# Editing a minibinder against a DtxR-family repressor

A glutamine near the end of the target's first helix sits where a loop and the last helix of the starting binder converge, and it meets the binder through both its side chain and its backbone. The target is an iron (metal) dependent repressor of the DtxR family from Pseudobutyrivibrio, and the sequence used may represent a single domain. The binder is a helical protein of 84 residues.

Target sequence: MNKASEDYIKNIYILKQDKAHLHSVDLAKELGLSRASVSRAMSNLRKDNIIVMKEDGEIEFTIKGQKIAEVIIDKYVTLTGFLQDVAGVDEETAKEDACKIEHYISDDTYAGIKQFIIAHPEL

Starting binder: MSSPEERAEALAMKVARRLARLLEKSAEEIRGMLAEFERRREEIGALESPEERIERARKFLADLREKLPPNSRQLFDLILRILQ

Structure prediction before any mutation:
């Protein structure tokens, strides 16, 4: 799965935490993206059985999509927390830098960072 | 290494901080609850037993989860699992 698809999945998940009913129009608006780009991305996610879209454009994760989203969010939360709590950067910098690296970091590296955080609860 | 009560308090504070980073609509309320938890910990923590400190941290997490909108609670559960 490519970086663009993972970014869409992450943002859908996060926006759904604040919006009980997330529509593709909302996604384009909140991310500042063209409707054409969002439409193409949603079509790809539907084709891969990650989301379903209702007639009104409401977006919901499939069971498969929910599991994928939780893995992506786990990595994002872990990296953002590490950058802010351990490296000491501010929240905005931590979010931006986590977004830049989360798609390229290996699963082994992520697991090591997570184990470090768990082992050092005072951070 | 930290004590069990210190780990319980740190877990509670970490869950709240990470949740506030992601939940735009709830962020201010979460930060207020966290600030009150930290103030109370500083005020009475030295007078509490380890077990009382653990219980207060657990109550904070339960209260936080209950205050969240229903559609935000899955993220609370995910973050709590991540940090354990």
């Amino acid at each position: 799965m490519n970086k663009a698809s993972e970014d869409y999945i992450k943002n859908i998940y996060i926006l759904k935490q604040d919006k009980a009913h997330l529509h593709s129009v909302d996604l384009a608006k909140e991310l500042g993206l063209s409707r054409a780009s969002v439409s193409r991305a949603m079509s790809n996610l539907r084709k891969d059985n990650i989301i379903v879209m209702k007639e009104d454009g409401e977006i919901e994760f499939t069971i498969k999509g929910q599991k994928i989203a939780e893995v992506i969010i786990d990595k994002y939360v872990t990296l953002t927390g590490f950058l802010q709590d351990v490296a000491g950067v501010d929240e905005e910098t931590a979010k931006e830098d986590a977004c830049k690296i989360e798609h390229y970091i290996s699963d082994d590296t992520y697991a090591g960072i997570k184990q470090f955080i768990i082992a050092h609860p005072e951070l | 290494m930290s004590s069990p009560e210190e780990r319980a308090e740190a877990l509670a504070m970490k869950v709240a901080r990470r949740l506030a980073r992601l939940l735009e609509k709830s962020a201010e309320e979460i930060r207020g609850m966290l600030a009150e938890f930290e103030r109370r910990r500083e005020e009475i923590g030295a007078l509490e037993s380890p077990e009382e400190r653990i219980e207060r941290a657990r109550k904070f997490l339960a209260d936080l989860r209950e205050k969240l909108p229903p559609n935000s609670r899955q993220l609370f559960d995910l973050i709590l699992r991540i940090l354990q």

All structures and outcomes here reflect a computer model's reading of the interface, and none is a laboratory measurement. Each trial makes an edit to the binder and compares the result with the current lead, which at first is the starting design.

## 1. Leu22Phe

Leu22Phe is predicted to boost binding, and the variant becomes the current lead. The leucine, at the end of the binder's first helix, touches only target Tyr76. Phenylalanine keeps that contact and extends to target Ile14, Val77, Thr80 and Lys95, although binder Arg18 loses touch with Val77. The larger ring probably covers a mostly nonpolar patch that leucine leaves underfilled.

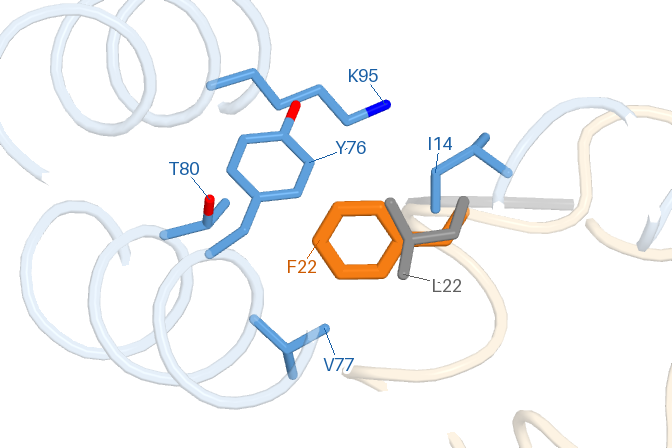
Leu22Phe is shown with the old side chain in gray, the new one in orange, and target Ile14, Tyr76, Val77, Thr80 and Lys95 in blue. Each close-up shows one of several predicted models, with close polar atoms joined by dashes; the text counts only contacts that most of the models share.

## 2. Gln74Tyr

Gln74Tyr is predicted to diminish binding sharply and is discarded. In the current lead, this glutamine on the binder's fourth helix lies against target Tyr13 and Gln17 and hydrogen-bonds to target Gln66. With tyrosine, the model cannot place the binder reliably, so there are no new contacts to interpret. A rigid ring may be too bulky for a space that suits a slender amide.

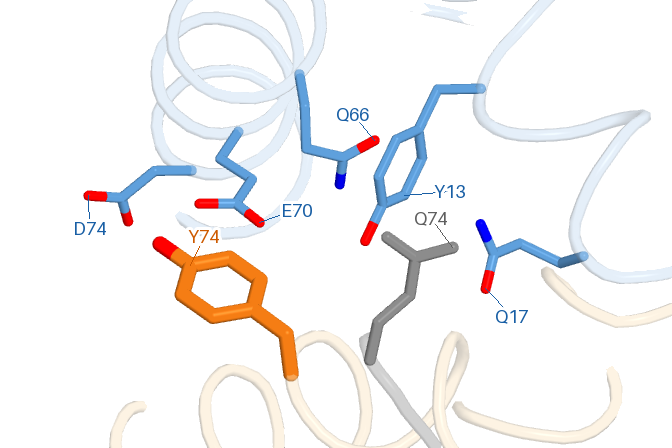
Gln74Tyr is shown near target Tyr13, Gln17, Gln66, Glu70 and Asp74.

## 3. Lys14Arg

Lys14Arg leaves predicted binding about the same, and the current lead keeps lysine. From the first helix, the lysine hydrogen-bonds to the backbone of target His120 and rests against Pro121. Arginine preserves both interactions and adds a backbone hydrogen bond and packing at target Ile117. Either basic side chain appears able to serve the carbonyls where the target's last helix ends.

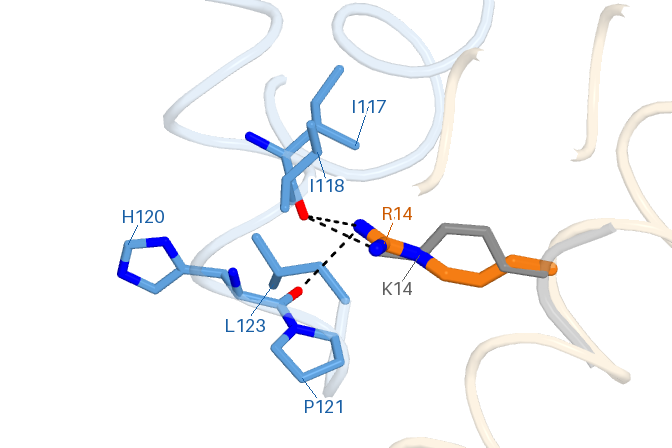
Lys14Arg is shown beside target Ile117, His120 and Pro121.

## 4. Phe22Met

With Phe22Met, the model expects essentially unchanged binding, so phenylalanine stays. Methionine retains target Ile14, Tyr76 and Val77, gives up Thr80 and Lys95, and reaches Ile73. Binder Arg18 regains contact with target Val77, while binder Leu75 loses its backbone hydrogen bond to target Gln17. The patch seems to accept a long, flexible hydrophobic chain as readily as a ring.

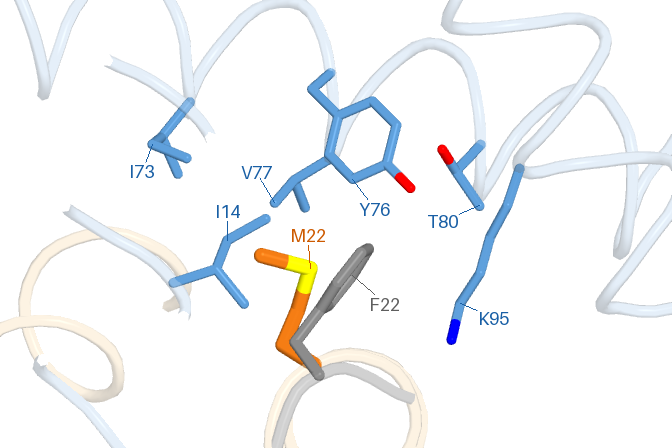
Phe22Met is shown among target Ile14, Ile73, Tyr76, Val77, Thr80 and Lys95.

## 5. Asn71Trp

Asn71Trp is predicted to diminish binding and is not kept. The asparagine, at the start of the fourth helix, hydrogen-bonds to the backbone of target Lys16 and Gln17 and touches Ala20. Tryptophan spreads over target Gln17, Asp18, Lys19 and Ala20 but makes neither bond. Binder Lys25 also loses a hydrogen bond to the backbone of target Asp18, and binder Phe22 leaves target Ile14. Broader contact apparently cannot replace polar pairing with this exposed backbone.

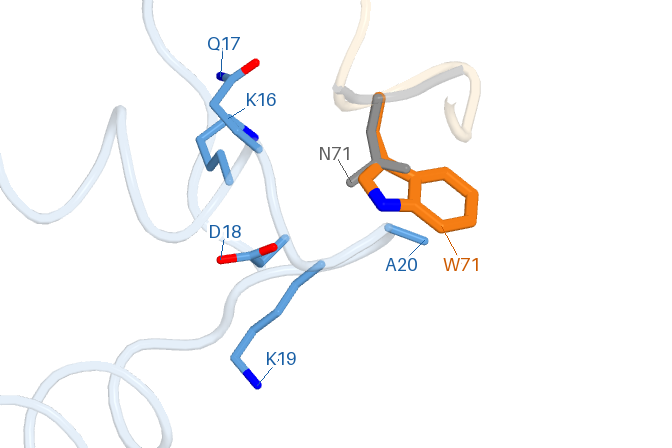
Asn71Trp is shown against the target stretch from Lys16 to Ala20.

## 6. Gln74Phe

For Gln74Phe, the edit is predicted to diminish binding severely, and the current lead stands. Where glutamine engages target Tyr13, Gln17 and Gln66, phenylalanine yields no trustworthy arrangement of the complex. Because it fares like tyrosine without carrying a hydroxyl, the shared ring is the likelier source of trouble.

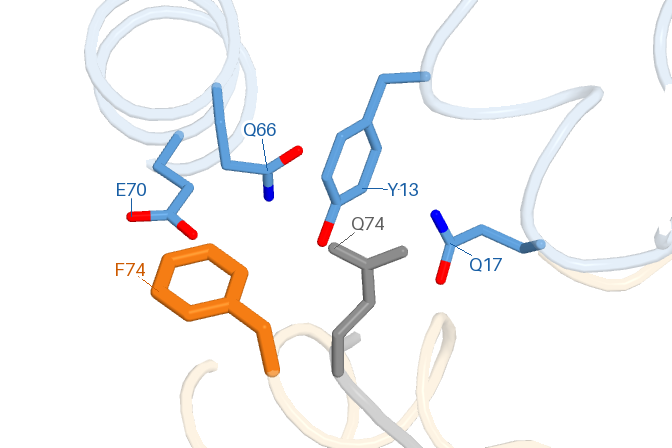
Gln74Phe is shown near target Tyr13, Gln17, Gln66 and Glu70.

## 7. Ala10Phe

Ala10Phe is predicted to boost binding and joins Leu22Phe in the current lead. The alanine on the first helix touches target Pro121, and phenylalanine reaches both Pro121 and Glu122. Meanwhile, binder Lys14 stops resting against Pro121 and binder Phe22 loses target Ile14. Aromatic rings often stack well on proline, but these modest, mixed contact changes do not establish the cause of the gain.

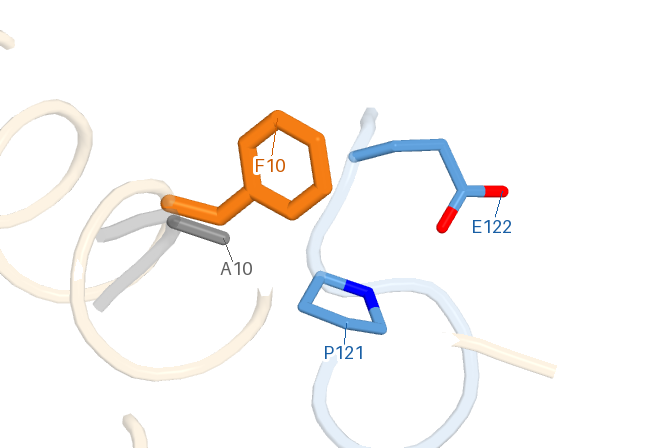
Ala10Phe is shown next to target Pro121 and Glu122.

## 8. Gln74Trp

Gln74Trp is predicted to diminish binding by a wide margin and is set aside. Tryptophan keeps contact with target Tyr13 but loses Gln17 and the hydrogen bond to Gln66. Its neighbor, binder Leu75, loses both its Tyr13 contact and its backbone bond to Gln17, while binder Lys14 regains target Pro121. Together with the tyrosine and phenylalanine results, this suggests that a large ring here keeps the fourth helix from seating properly.

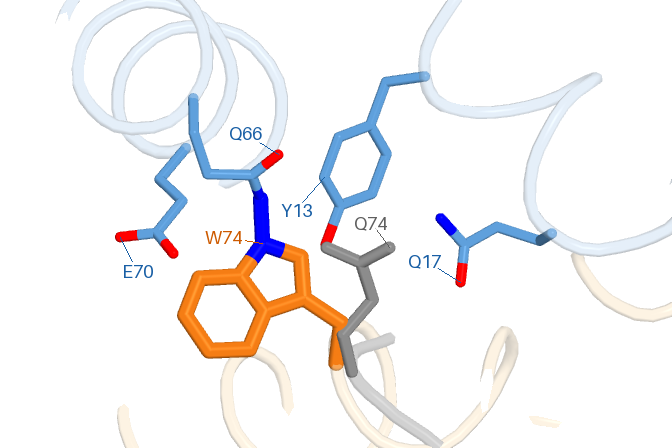
Gln74Trp is shown with target Tyr13, Gln17, Gln66 and Glu70.

## 9. Lys14Arg

Lys14Arg, now made alongside Phe10, has no appreciable effect on predicted binding and is not adopted. In this background, lysine hydrogen-bonds to the backbone of target His120 and Pro121. Arginine bonds to the backbone of Ile117 and His120 and leans against Ile117 and Pro121, and binder Arg17 gains a bond to the backbone of target Leu123. As before, extra contacts near the target's tail bring no clear benefit.

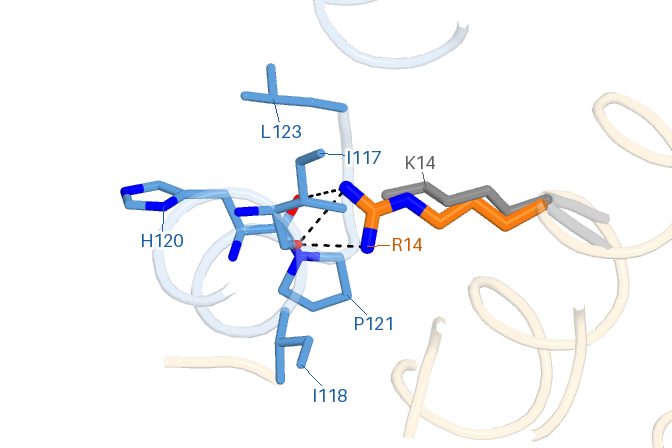
Lys14Arg is shown with target Ile117, His120, Pro121 and Leu123.

## 10. Leu23Asn

Leu23Asn is predicted to diminish binding greatly, so leucine remains. Located in the loop after the first helix, the leucine lies against target Gln17, whereas asparagine only grazes Gln17 and Asp18. The disruption spreads, with binder Gln74 losing its contact with Gln17 and binder Leu75 losing its backbone bond to the same residue. The nonpolar leucine probably helps hold the loop and fourth helix together around this target glutamine.

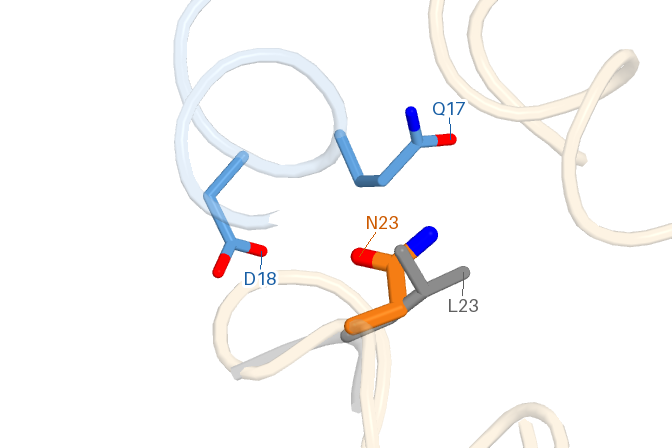
Leu23Asn is shown beside target Gln17 and Asp18.

## 11. Arg81Lys

Predicted binding holds roughly level with Arg81Lys, and the current lead is unchanged. The arginine, late in the fourth helix, forms a salt bridge with target Glu70. Lysine retains the charge but makes no persistent contact with the target. The bridge therefore seems to contribute little, as is common for ion pairs exposed to water.

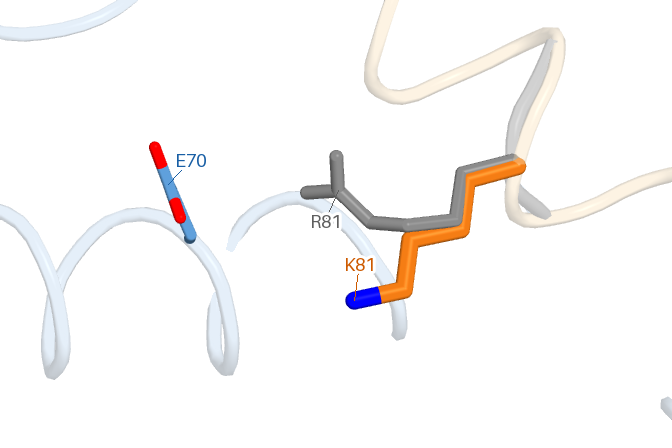
Arg81Lys is shown near target Glu70.

## 12. Arg18Gln

Arg18Gln is predicted to boost binding and is carried forward with Phe10 and Phe22. The arginine on the first helix forms a salt bridge with target Asp85. Glutamine instead settles against target Val77 and hydrogen-bonds to its backbone, while binder Arg17 takes up a bridge to Asp85. Binder Phe22 recovers target Ile14, though binder Ile82 loses target Lys114. The shorter, neutral side chain plausibly fits the target helix better while neighboring arginines satisfy the acid.

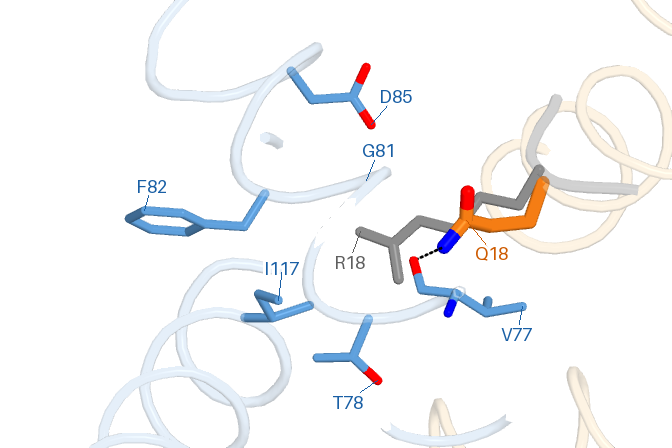
Arg18Gln is shown with target Val77, Thr78, Gly81, Phe82, Asp85 and Ile117.

## 13. Phe22Ile

Phe22Ile is predicted to diminish binding and is rejected. Isoleucine touches only target Ile14, giving up Tyr76, Val77, Thr80 and Lys95, and the backbone of binder Lys25 loses a hydrogen bond to target Asp18. Since leucine also trails phenylalanine while methionine matches it, reach seems to matter here in addition to hydrophobicity.

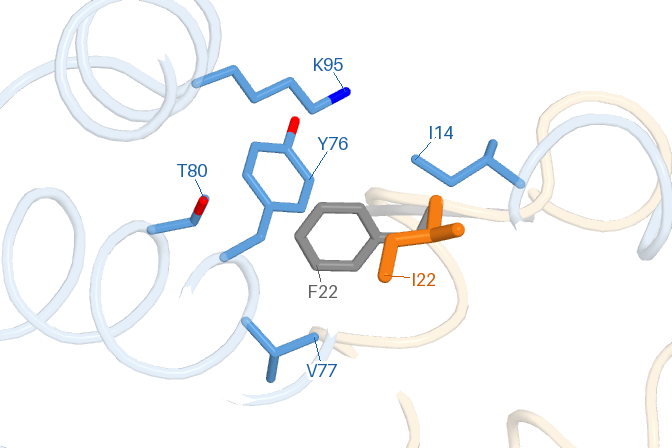
Phe22Ile is shown among target Ile14, Tyr76, Val77, Thr80 and Lys95.

## 14. Phe10Asn

Phe10Asn makes little difference to expected binding, and the current lead keeps phenylalanine. Asparagine touches target Pro121 but not Glu122. Binder Lys14 loses its bond to the Pro121 backbone, and binder Arg17 loses its bridge to target Asp85. In this background, neither a ring nor the Glu122 contact appears necessary, so the contacts leave the earlier gain over alanine unexplained.

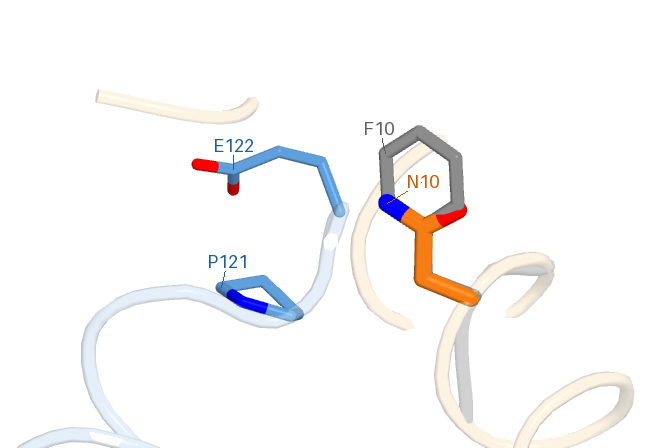
Phe10Asn is shown next to target Pro121 and Glu122.

## 15. Leu78His

The model rates Leu78His about equal to the current lead in binding, and leucine is retained. Both side chains lie against target Glu70 and Ile73 from the fourth helix. Histidine adds hydrogen bonds to target Tyr13, Asp74 and the Glu70 backbone. However, binder Arg81 loses its Glu70 bridge, and binder Gln74 exchanges its packing with target Gln17 and its bond to Gln66 for a hydrogen bond to Gln17. The gains and losses may simply cancel.

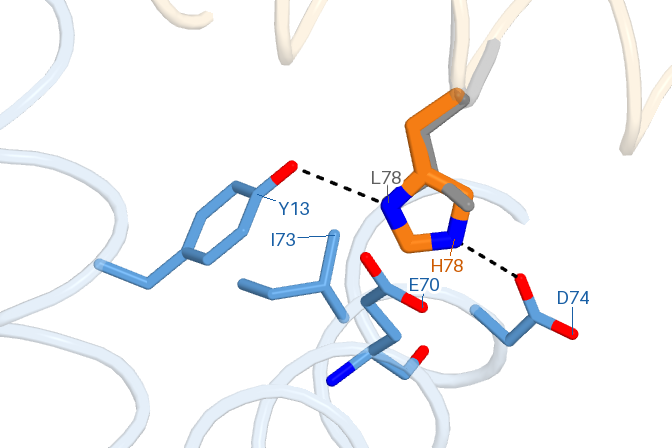
Leu78His is shown with target Tyr13, Glu70, Ile73 and Asp74.

## 16. Leu75His

Leu75His is predicted to diminish binding steeply and is dropped. The leucine, on the fourth helix, rests against target Tyr13 and Gln17 and hydrogen-bonds to Gln17 through its backbone. Histidine still touches both and gains a bond to Tyr13, but the backbone bond disappears. Binder Gln74 also loses target Tyr13, and binder Phe22 loses target Ile14. A polar ring probably fits poorly in this close-packed part of the interface.

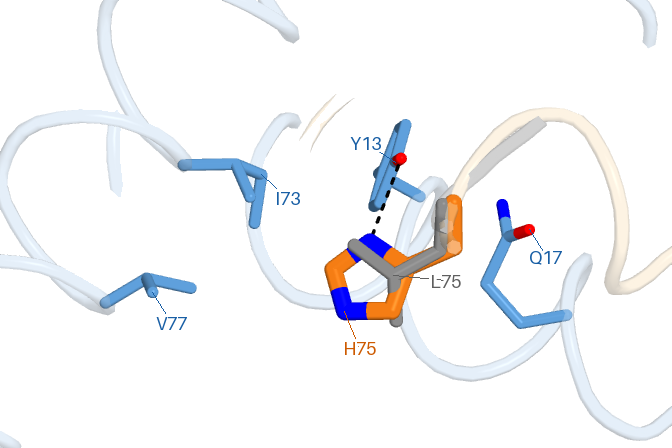
Leu75His is shown among target Tyr13, Gln17, Ile73 and Val77.

## 17. Arg21Ser

Arg21Ser is predicted to leave binding much as it is and is not taken up. The arginine on the first helix hydrogen-bonds to target Gln84, forms a salt bridge with Asp85 and touches Glu91. Serine gives up Gln84 and Asp85, hydrogen-bonds to Glu91 and preserves the position's backbone bond to target Lys95. Binder Lys14 loses its bond to target His120 and pairs with Asp85, which may compensate. Binder Gln18 also loses its packing against target Val77, as does binder Leu78 against target Glu70.

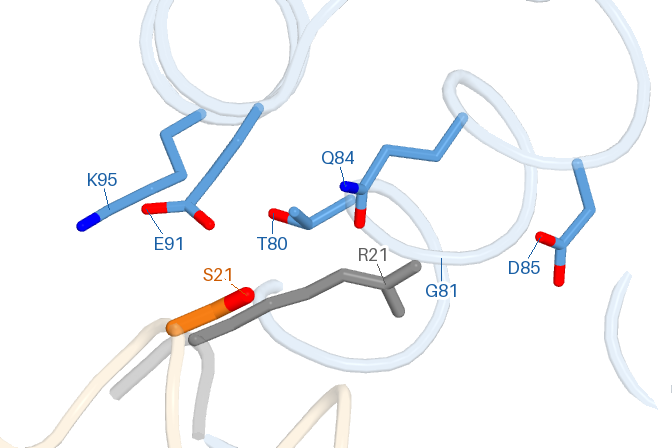
Arg21Ser is shown with target Gln84, Asp85, Glu91 and Lys95.

## The final design and what the predictions favor

The best design overall carries Ala10Phe/Arg18Gln/Leu22Phe. It is predicted to bind far better than the starting design, and its interface is modelled with confidence.

Final binder: MSSPEERAEFLAMKVARQLARFLEKSAEEIRGMLAEFERRREEIGALESPEERIERARKFLADLREKLPPNSRQLFDLILRILQ

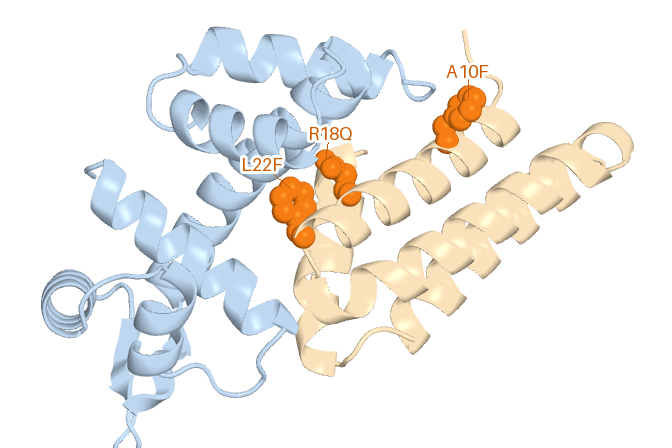
The final complex is shown with the target in pale blue, the binder in pale orange, and the side chains that differ from the start as orange spheres.

The predictions are most sensitive around target Tyr13 and Gln17. They favor leucine at binder positions 23 and 75, glutamine at 74, and an asparagine at 71 that bonds to the target backbone. They disfavor large aromatics at 74, tryptophan at 71, and the polar replacements tried at 23 and 75.

On the binder's first helix, the predictions favor a far-reaching hydrophobic side chain at position 22, either phenylalanine or methionine, to cover target Ile14, Tyr76 and Val77. Leucine and isoleucine serve less well. At position 18, they prefer a glutamine against target Val77 to an arginine, with other basic residues available for target Asp85. Phenylalanine improves on alanine at position 10, although asparagine does comparably well in the final background.

Binder positions 14, 21, 78 and 81 tolerate the alternatives tried, even when hydrogen bonds or salt bridges come and go. Overall, the predictions favor filling the nonpolar patch and preserving the close fit around target Gln17 over adding polar contacts elsewhere.